# Reading a nanobody interface on a DUF2285 domain-containing protein

The surface this nanobody covers combines an extended stretch near the target's N-terminus with a loop and the helix that follows it. Aliphatic side chains lie there among many acidic ones. The target is a DUF2285 domain-containing protein from Sphingomonadaceae.

Target sequence: MTNLIDVPSEEGEVCDYDLNNLALYAALMDAADAGLSWQESARQILRLDEYDIISFDLYERHLQRARWIVGKGLQSALIAFSKKT

Starting nanobody (VHH): EVQLVESGGGLVQPGGSLRLSCAASGFTDSINVYAWFRQAPGKEREGVSGINVRNGRTYYADSVKGRFTISSDNAKNTVYLQMNSLRPEDTAVYYCARPGGRVGRVSNRDSYAYWGKGTLVTVSS

All structures and binding outcomes here are computed predictions, and none comes from an assay. Residues are numbered sequentially along each chain, not by an antibody scheme. Mutations are always in the binder, whose recognition loops are CDR1, CDR2 and CDR3. Each candidate is built on and compared with the baseline, the best design so far.

## 1. Arg102→Ser

Arg102→Ser in CDR3 gives a large predicted loss. In the baseline, the arginine lies against target Leu4 and Asp6, hydrogen-bonding to the backbone of the former and forming a salt bridge with the latter. Serine has neither the reach nor the charge, which probably explains why the candidate cannot be placed reliably on the target. The baseline stays.

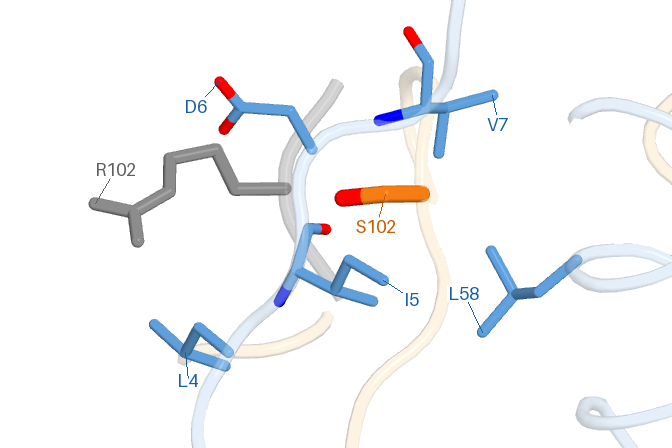
Arg102→Ser is overlaid on the baseline pose, with the old side chain gray, the new one orange and target residues, including Leu4 and Asp6, blue. In every panel, a dashed line is a polar contact in that particular model; only those that persist from model to model count as bonds in the text.

## 2. Ser30→Asp, Ser111→Arg

Together, Ser30→Asp and Ser111→Arg are predicted to be very harmful. Binder Ser30 hydrogen-bonds to target Glu10, while binder Ser111 only grazes target Leu4. Aspartate may repel that glutamate, but the candidate has no dependable pose and the two effects cannot be separated. Neither mutation is kept.

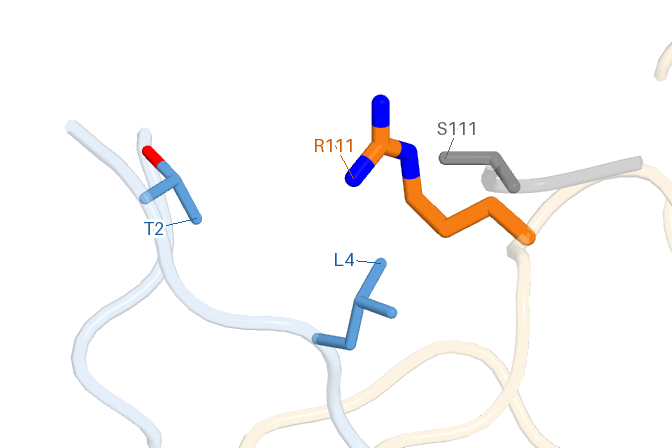
Ser111→Arg is superimposed on the baseline pose beside target Thr2 and Leu4.

## 3. Val33→Tyr

With Val33→Tyr in CDR1, the modelled interaction gets much weaker. The valine rests against target Ile53 and Ile54, a compact meeting of branched hydrocarbon side chains. No convincing complex emerges with tyrosine, suggesting that its ring is too large for this space. Valine remains.

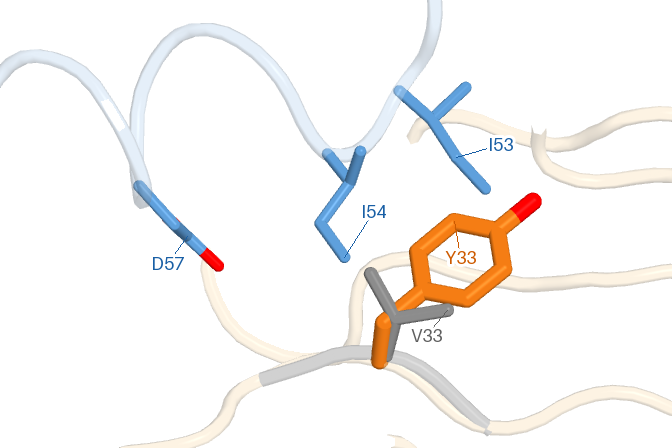
Val33→Tyr is laid onto the baseline pose with target Ile53, Ile54 and Asp57.

## 4. Asn52→Leu, Gly104→Ser, Arg109→Pro

Combining Asn52→Leu, Gly104→Ser and Arg109→Pro brings a large predicted loss. Binder Asn52 hydrogen-bonds to target Asp57 and the backbone of target Ile53, which a leucine side chain cannot do. Binder Gly104 has only marginal contact and Arg109 no steady contact, though changing either could reshape CDR3. With the new pose uncertain, the cause stays open, and the baseline holds.

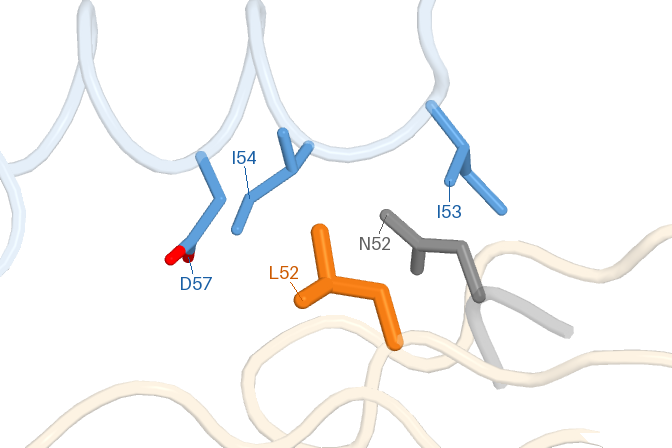
Asn52→Leu appears with target Ile53, Ile54 and Asp57.

## 5. Asp29→Arg, Gly50→Met, Asp110→Met

Asp29→Arg, Gly50→Met and Asp110→Met make the modelled interaction far weaker. The original residues merely brush target Glu10, Ile53 and Leu4, respectively, and the candidate has no reliable placement. These light contacts do not explain so large a loss. The mutations are dropped.

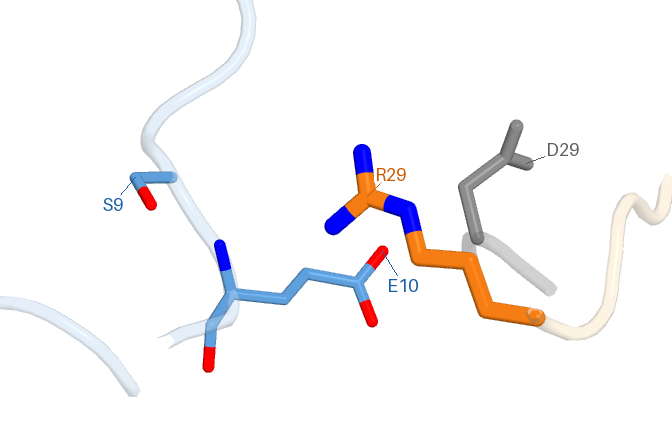
Asp29→Arg is overlaid on the baseline pose near target Ser9 and Glu10.

## 6. Ile31→Asn, Arg54→Val, Arg57→Tyr

The set Ile31→Asn, Arg54→Val and Arg57→Tyr is predicted to be strongly harmful. Binder Ile31 nestles against target Val7, Ile54 and Asp57. In CDR2, Arg54 forms a salt bridge with target Glu60, and Arg57 leans on target Ile53 while hydrogen-bonding to the target's Tyr51 backbone. Giving up hydrophobic contact and charge pairing at once may be why no clear pose results. The baseline is unchanged.

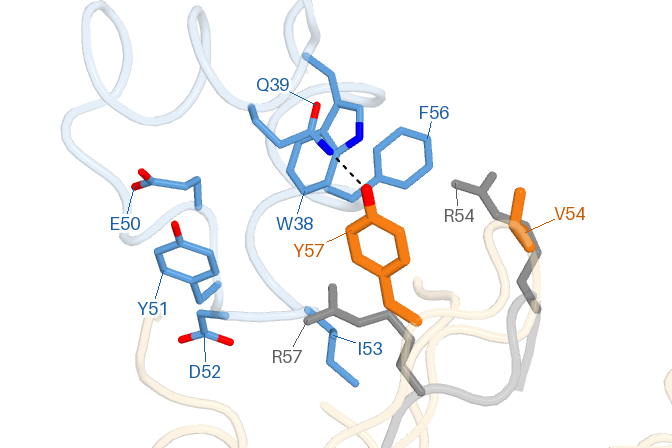
Arg57→Tyr and Arg54→Val are drawn with target residues including Trp38, Tyr51, Ile53 and Phe56.

## 7. Ile31→Tyr

Ile31→Tyr alone gives a predicted loss. The isoleucine spans Val7 in the target's N-terminal stretch and Ile54 and Asp57 in its helix. A long, rigid aromatic side chain may fit that junction poorly, although the new pose is too uncertain to show it. Tyrosine is not retained.

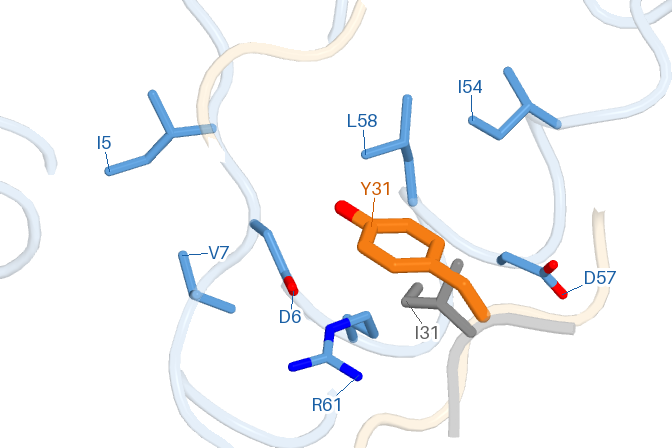
Ile31→Tyr is shown among target Val7, Ile54, Asp57, Leu58 and Arg61.

## 8. Ser30→Gln, Arg57→Lys, Thr58→Pro

After Ser30→Gln, Arg57→Lys and Thr58→Pro, the modelled interaction is much weaker. Glutamine may not reproduce the serine's hydrogen bonding to target Glu10. Lysine keeps the charge but not the shape of the arginine that meets target Tyr51 and Ile53. Binder Thr58 hardly reaches the target, yet proline could distort CDR2. No trustworthy pose distinguishes these possibilities, and the baseline stands.

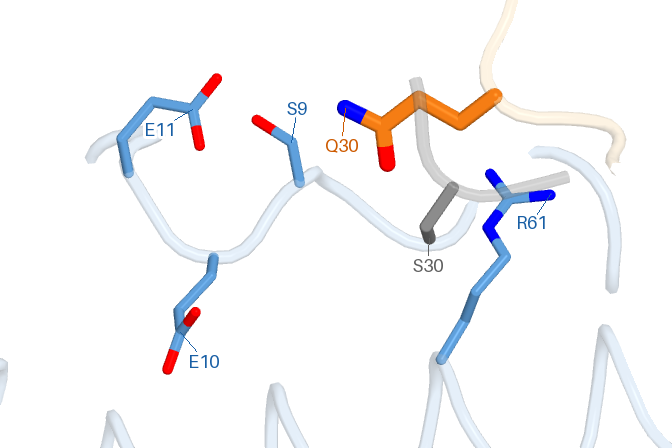
Ser30→Gln appears with target Ser9, Glu10, Glu11 and Arg61.

## 9. Arg57→Val, Asp110→Leu

Pairing Arg57→Val with Asp110→Leu produces a large predicted loss. Valine cannot supply the arginine's hydrogen bond to the target's Tyr51 backbone, whereas binder Asp110 has only a glancing contact with target Leu4 to lose. That makes position 57 the likelier cause, but it is not isolated and the new contacts are unresolved. Both mutations are set aside.

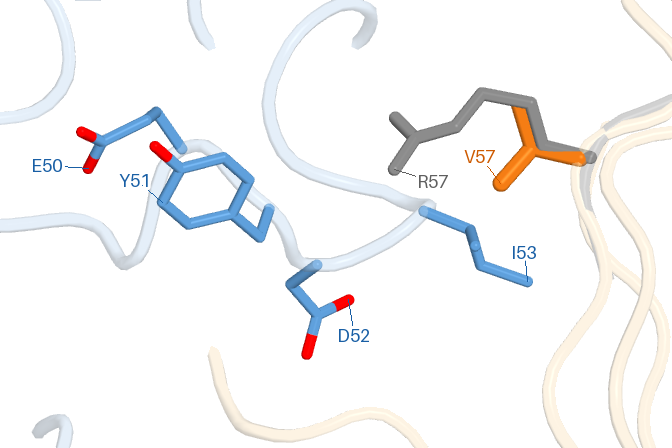
Arg57→Val is placed on the baseline pose alongside target Glu50, Tyr51, Asp52 and Ile53.

## 10. Ser30→Gly

Ser30→Gly in CDR1 is predicted to be helpful. The serine's hydrogen bonds to target Glu10 disappear, and glycine only skims target Arg61. Elsewhere, binder Ile31 gains contact with target Leu58 and binder Asp110 settles against target Leu4, while binder Pro99 loses its packing with target Ile54. Glycine permits backbone angles that other residues resist, so it may let its neighbours seat better. This candidate becomes the baseline.

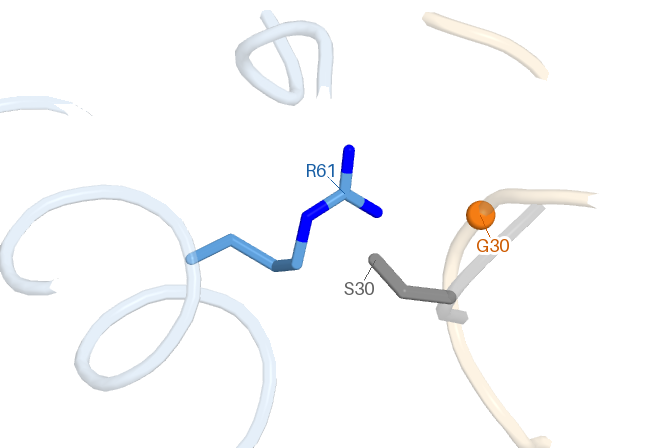
Ser30→Gly is shown near target Arg61, with the old binder laid onto the new pose.

## 11. Val33→Gly, Tyr59→Phe, Val103→Phe

Val33→Gly, Tyr59→Phe and Val103→Phe together give a large predicted loss. Glycine removes the side chain that meets target Ile53 and Ile54, and phenylalanine adds bulk where binder Val103 fits against target Val7, Ile54 and Leu58. Binder Tyr59 makes little contact in this baseline. A mismatch in shape is plausible, though no firm pose confirms it. Nothing carries forward.

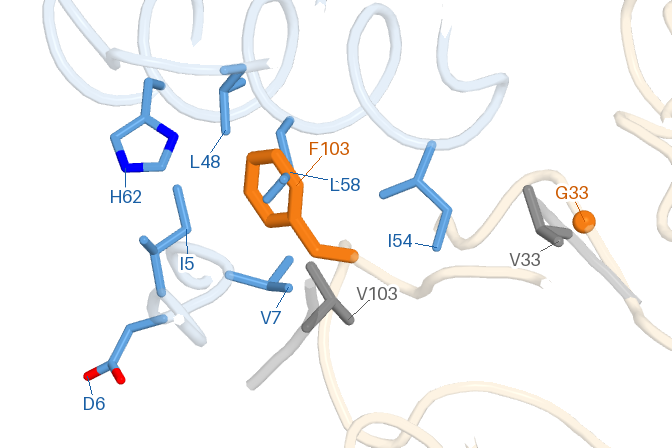
Val103→Phe and Val33→Gly are overlaid on the baseline pose with target residues including Val7, Ile54 and Leu58.

## 12. Arg105→Gly

Arg105→Gly weakens the modelled interaction greatly. This CDR3 arginine lies against target Asp49 and forms a salt bridge with it. Glycine removes that pairing and may loosen the loop, either of which could account for the lack of a well-defined complex. Arginine stays.

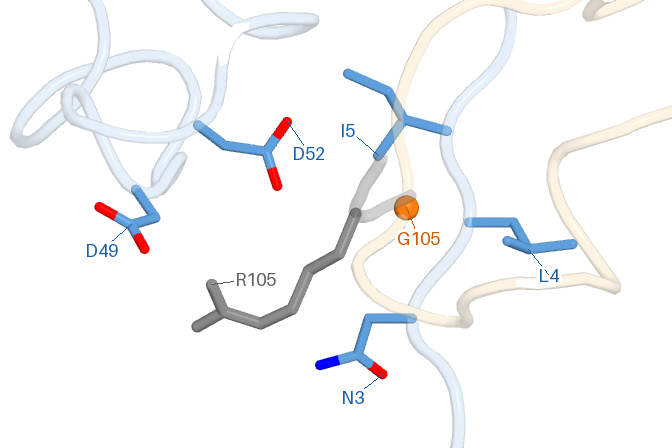
Arg105→Gly is superimposed on the baseline pose with target residues including Asp49 and Asp52.

## 13. Val106→Leu

Val106→Leu is predicted to be very harmful. The valine contacts target Asp52, Ile53 and Ile54, and its backbone hydrogen-bonds to that aspartate. Leucine is also hydrophobic, but it is longer and branches farther out, so it might push the backbone out of position. The candidate finds no reliable pose and is dropped.

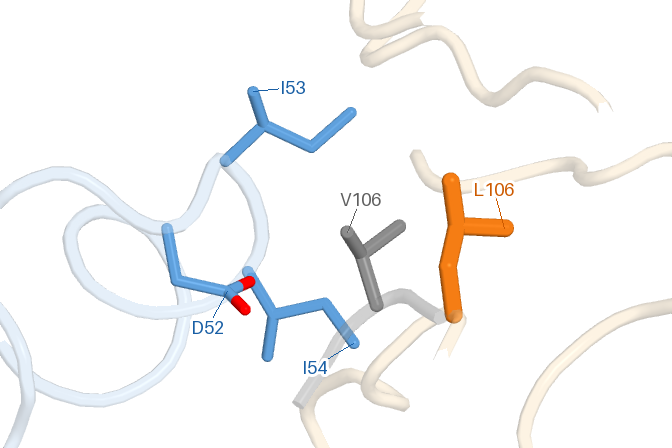
Val106→Leu is laid onto the baseline pose beside target Asp52, Ile53 and Ile54.

## 14. Gly101→Lys, Asp110→Glu

With Gly101→Lys and Asp110→Glu, the modelled interaction gets stronger. Lysine preserves the glycine's backbone-to-backbone hydrogen bond with target Val7, and glutamate rests on target Leu4 as aspartate does. These unchanged contacts do not explain the gain. Extra positive charge may suit the acidic target, but neither mutation is tested alone. Both enter the baseline.

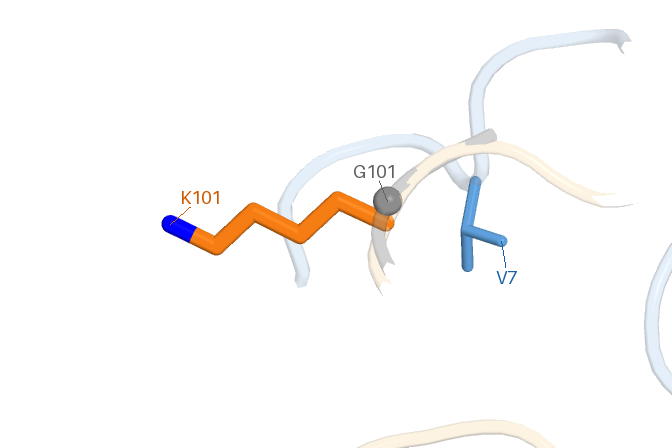
Gly101→Lys is drawn next to target Val7.

## 15. Val103→Tyr

Val103→Tyr brings a large predicted loss. The valine pairs its backbone with that of target Ile5 and tucks its side chain among target Val7, Ile54 and Leu58. Tyrosine yields no credible placement, probably because a large ring with a polar tip suits this aliphatic cluster poorly. The baseline keeps valine.

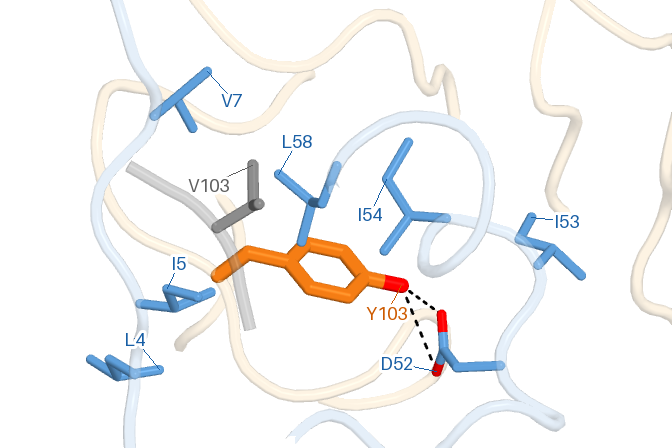
Val103→Tyr appears with target residues including Ile5, Val7, Ile54 and Leu58.

## 16. Ile31→Val, Gly50→Ser, Val103→Gln

The combination of Ile31→Val, Gly50→Ser and Val103→Gln is predicted to be highly harmful. Binder Ile31 and Val103 both touch target Val7, Ile54 and Leu58, while binder Gly50 just grazes target Ile53. Shortening one hydrophobic side chain and making the other polar may undermine this shared patch, though the new geometry is uncertain. The baseline holds.

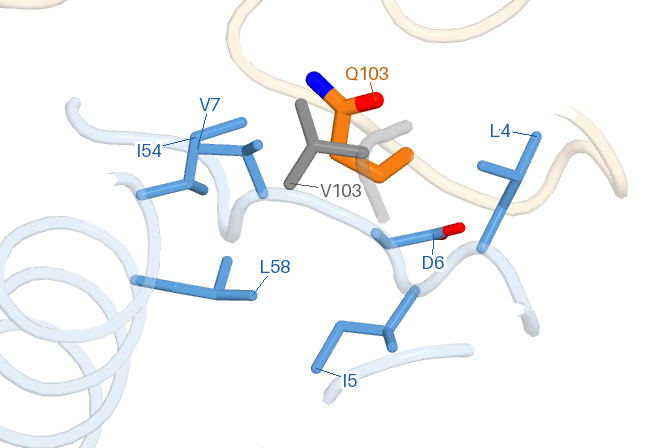
Val103→Gln is overlaid on the baseline pose near target Ile5, Val7, Ile54 and Leu58.

## 17. Arg102→Tyr, Val103→Phe

Arg102→Tyr with Val103→Phe leaves the modelled interaction far weaker. Tyrosine cannot replace the salt bridge to target Asp6, and phenylalanine may crowd target Val7, Ile54 and Leu58. No dependable pose results, and neither mutation is kept. The outcome agrees with the single mutations at these positions without showing which matters more.

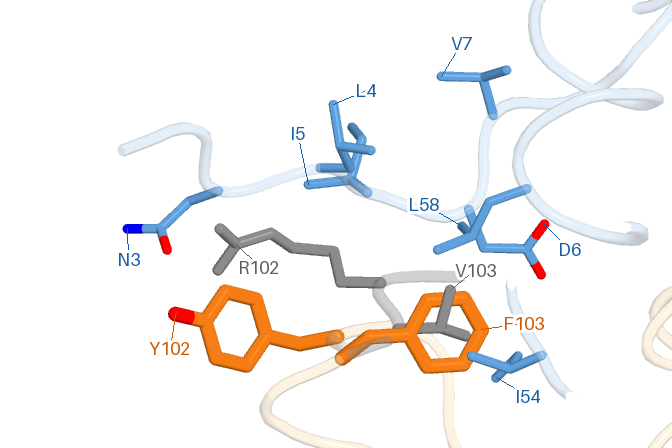
Val103→Phe and Arg102→Tyr are shown with target Asn3 through Val7, Ile54 and Leu58.

## 18. Val106→Pro

Val106→Pro results in a large predicted loss. Proline lacks a backbone amide hydrogen, so it likely forfeits the valine's hydrogen bond to target Asp52. Like leucine, it also changes the shape presented to target Ile53 and Ile54. The complex is poorly defined, and valine remains.

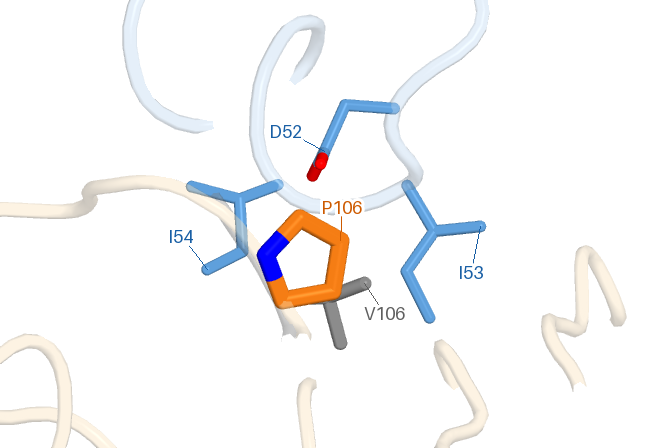
Val106→Pro is placed on the baseline pose with target Asp52, Ile53 and Ile54.

## 19. Thr28→Glu, Ile31→Leu, Asn52→Ala

Thr28→Glu, Ile31→Leu and Asn52→Ala together give a predicted gain. Binder Leu31 keeps contact with target Val7, Asp57 and Leu58 but trades target Ile54 for Arg61. Binder Glu28 has no steady contact where threonine brushes target Glu10, and Ala52 gives up the asparagine's hydrogen bonds, only skimming target Ile53 and Asp57.

Nearby, binder Asp29 gains hydrogen bonds to target Ser9 and the Glu10 backbone, and the backbone of binder Gly30 bonds to target Arg61. Binder Asn32 loses its hydrogen bonding to target Asp57, and binder Val33 its packing with target Ile53. CDR1 appears to reseat, though no single mutation can take the credit. All three are kept.

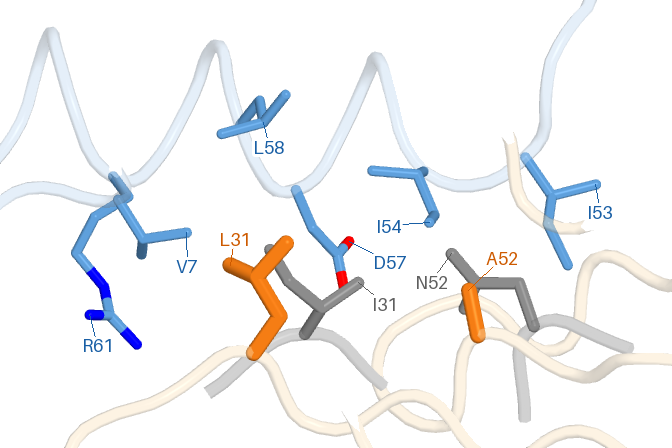
Ile31→Leu and Asn52→Ala appear with target Val7, Ile53, Ile54, Asp57, Leu58 and Arg61.

## The resulting design

Candidate 19 is the best overall, with a confidently modelled interface and a large predicted gain over the start. It carries Thr28→Glu, Ser30→Gly, Ile31→Leu, Asn52→Ala, Gly101→Lys and Asp110→Glu.

Final sequence: EVQLVESGGGLVQPGGSLRLSCAASGFEDGLNVYAWFRQAPGKEREGVSGIAVRNGRTYYADSVKGRFTISSDNAKNTVYLQMNSLRPEDTAVYYCARPGKRVGRVSNRESYAYWGKGTLVTVSS

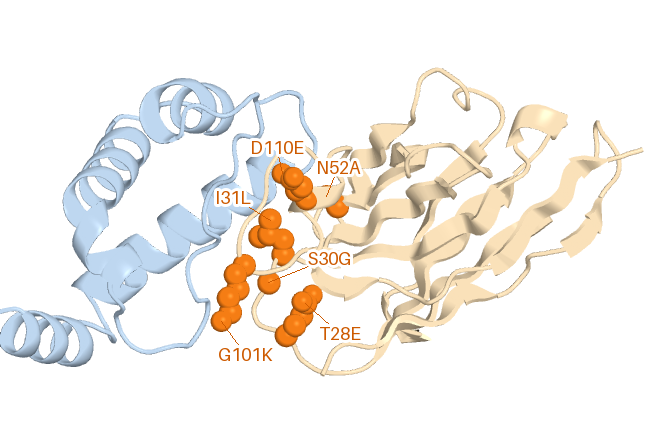
The final complex shows the target in pale blue and the binder in pale orange, with side chains that differ from the start as orange spheres.

## What this target wants from a binder

The predictions favor modestly sized aliphatic side chains over the target's Val7, Ile53, Ile54 and Leu58, supplied by binder Leu31, Val33, Val103 and Val106. They also favor a CDR3 whose backbone at positions 101, 103 and 106 can hydrogen-bond to target Val7, Ile5 and Asp52, respectively.

Around that core, they favor arginine at binder positions 102 and 105, facing target Asp6 and Asp49. Binder Arg54 and Arg57 reach target Glu60 and the Tyr51 backbone, although the evidence for keeping them comes only from combined mutations. Glycine is favored at binder position 30, even at the cost of hydrogen bonds.

The changes to avoid, on these predictions, are aromatic bulk at binder positions 31, 33 and 103, leucine or proline at 106, and removal of the arginines that pair with the target's acidic residues.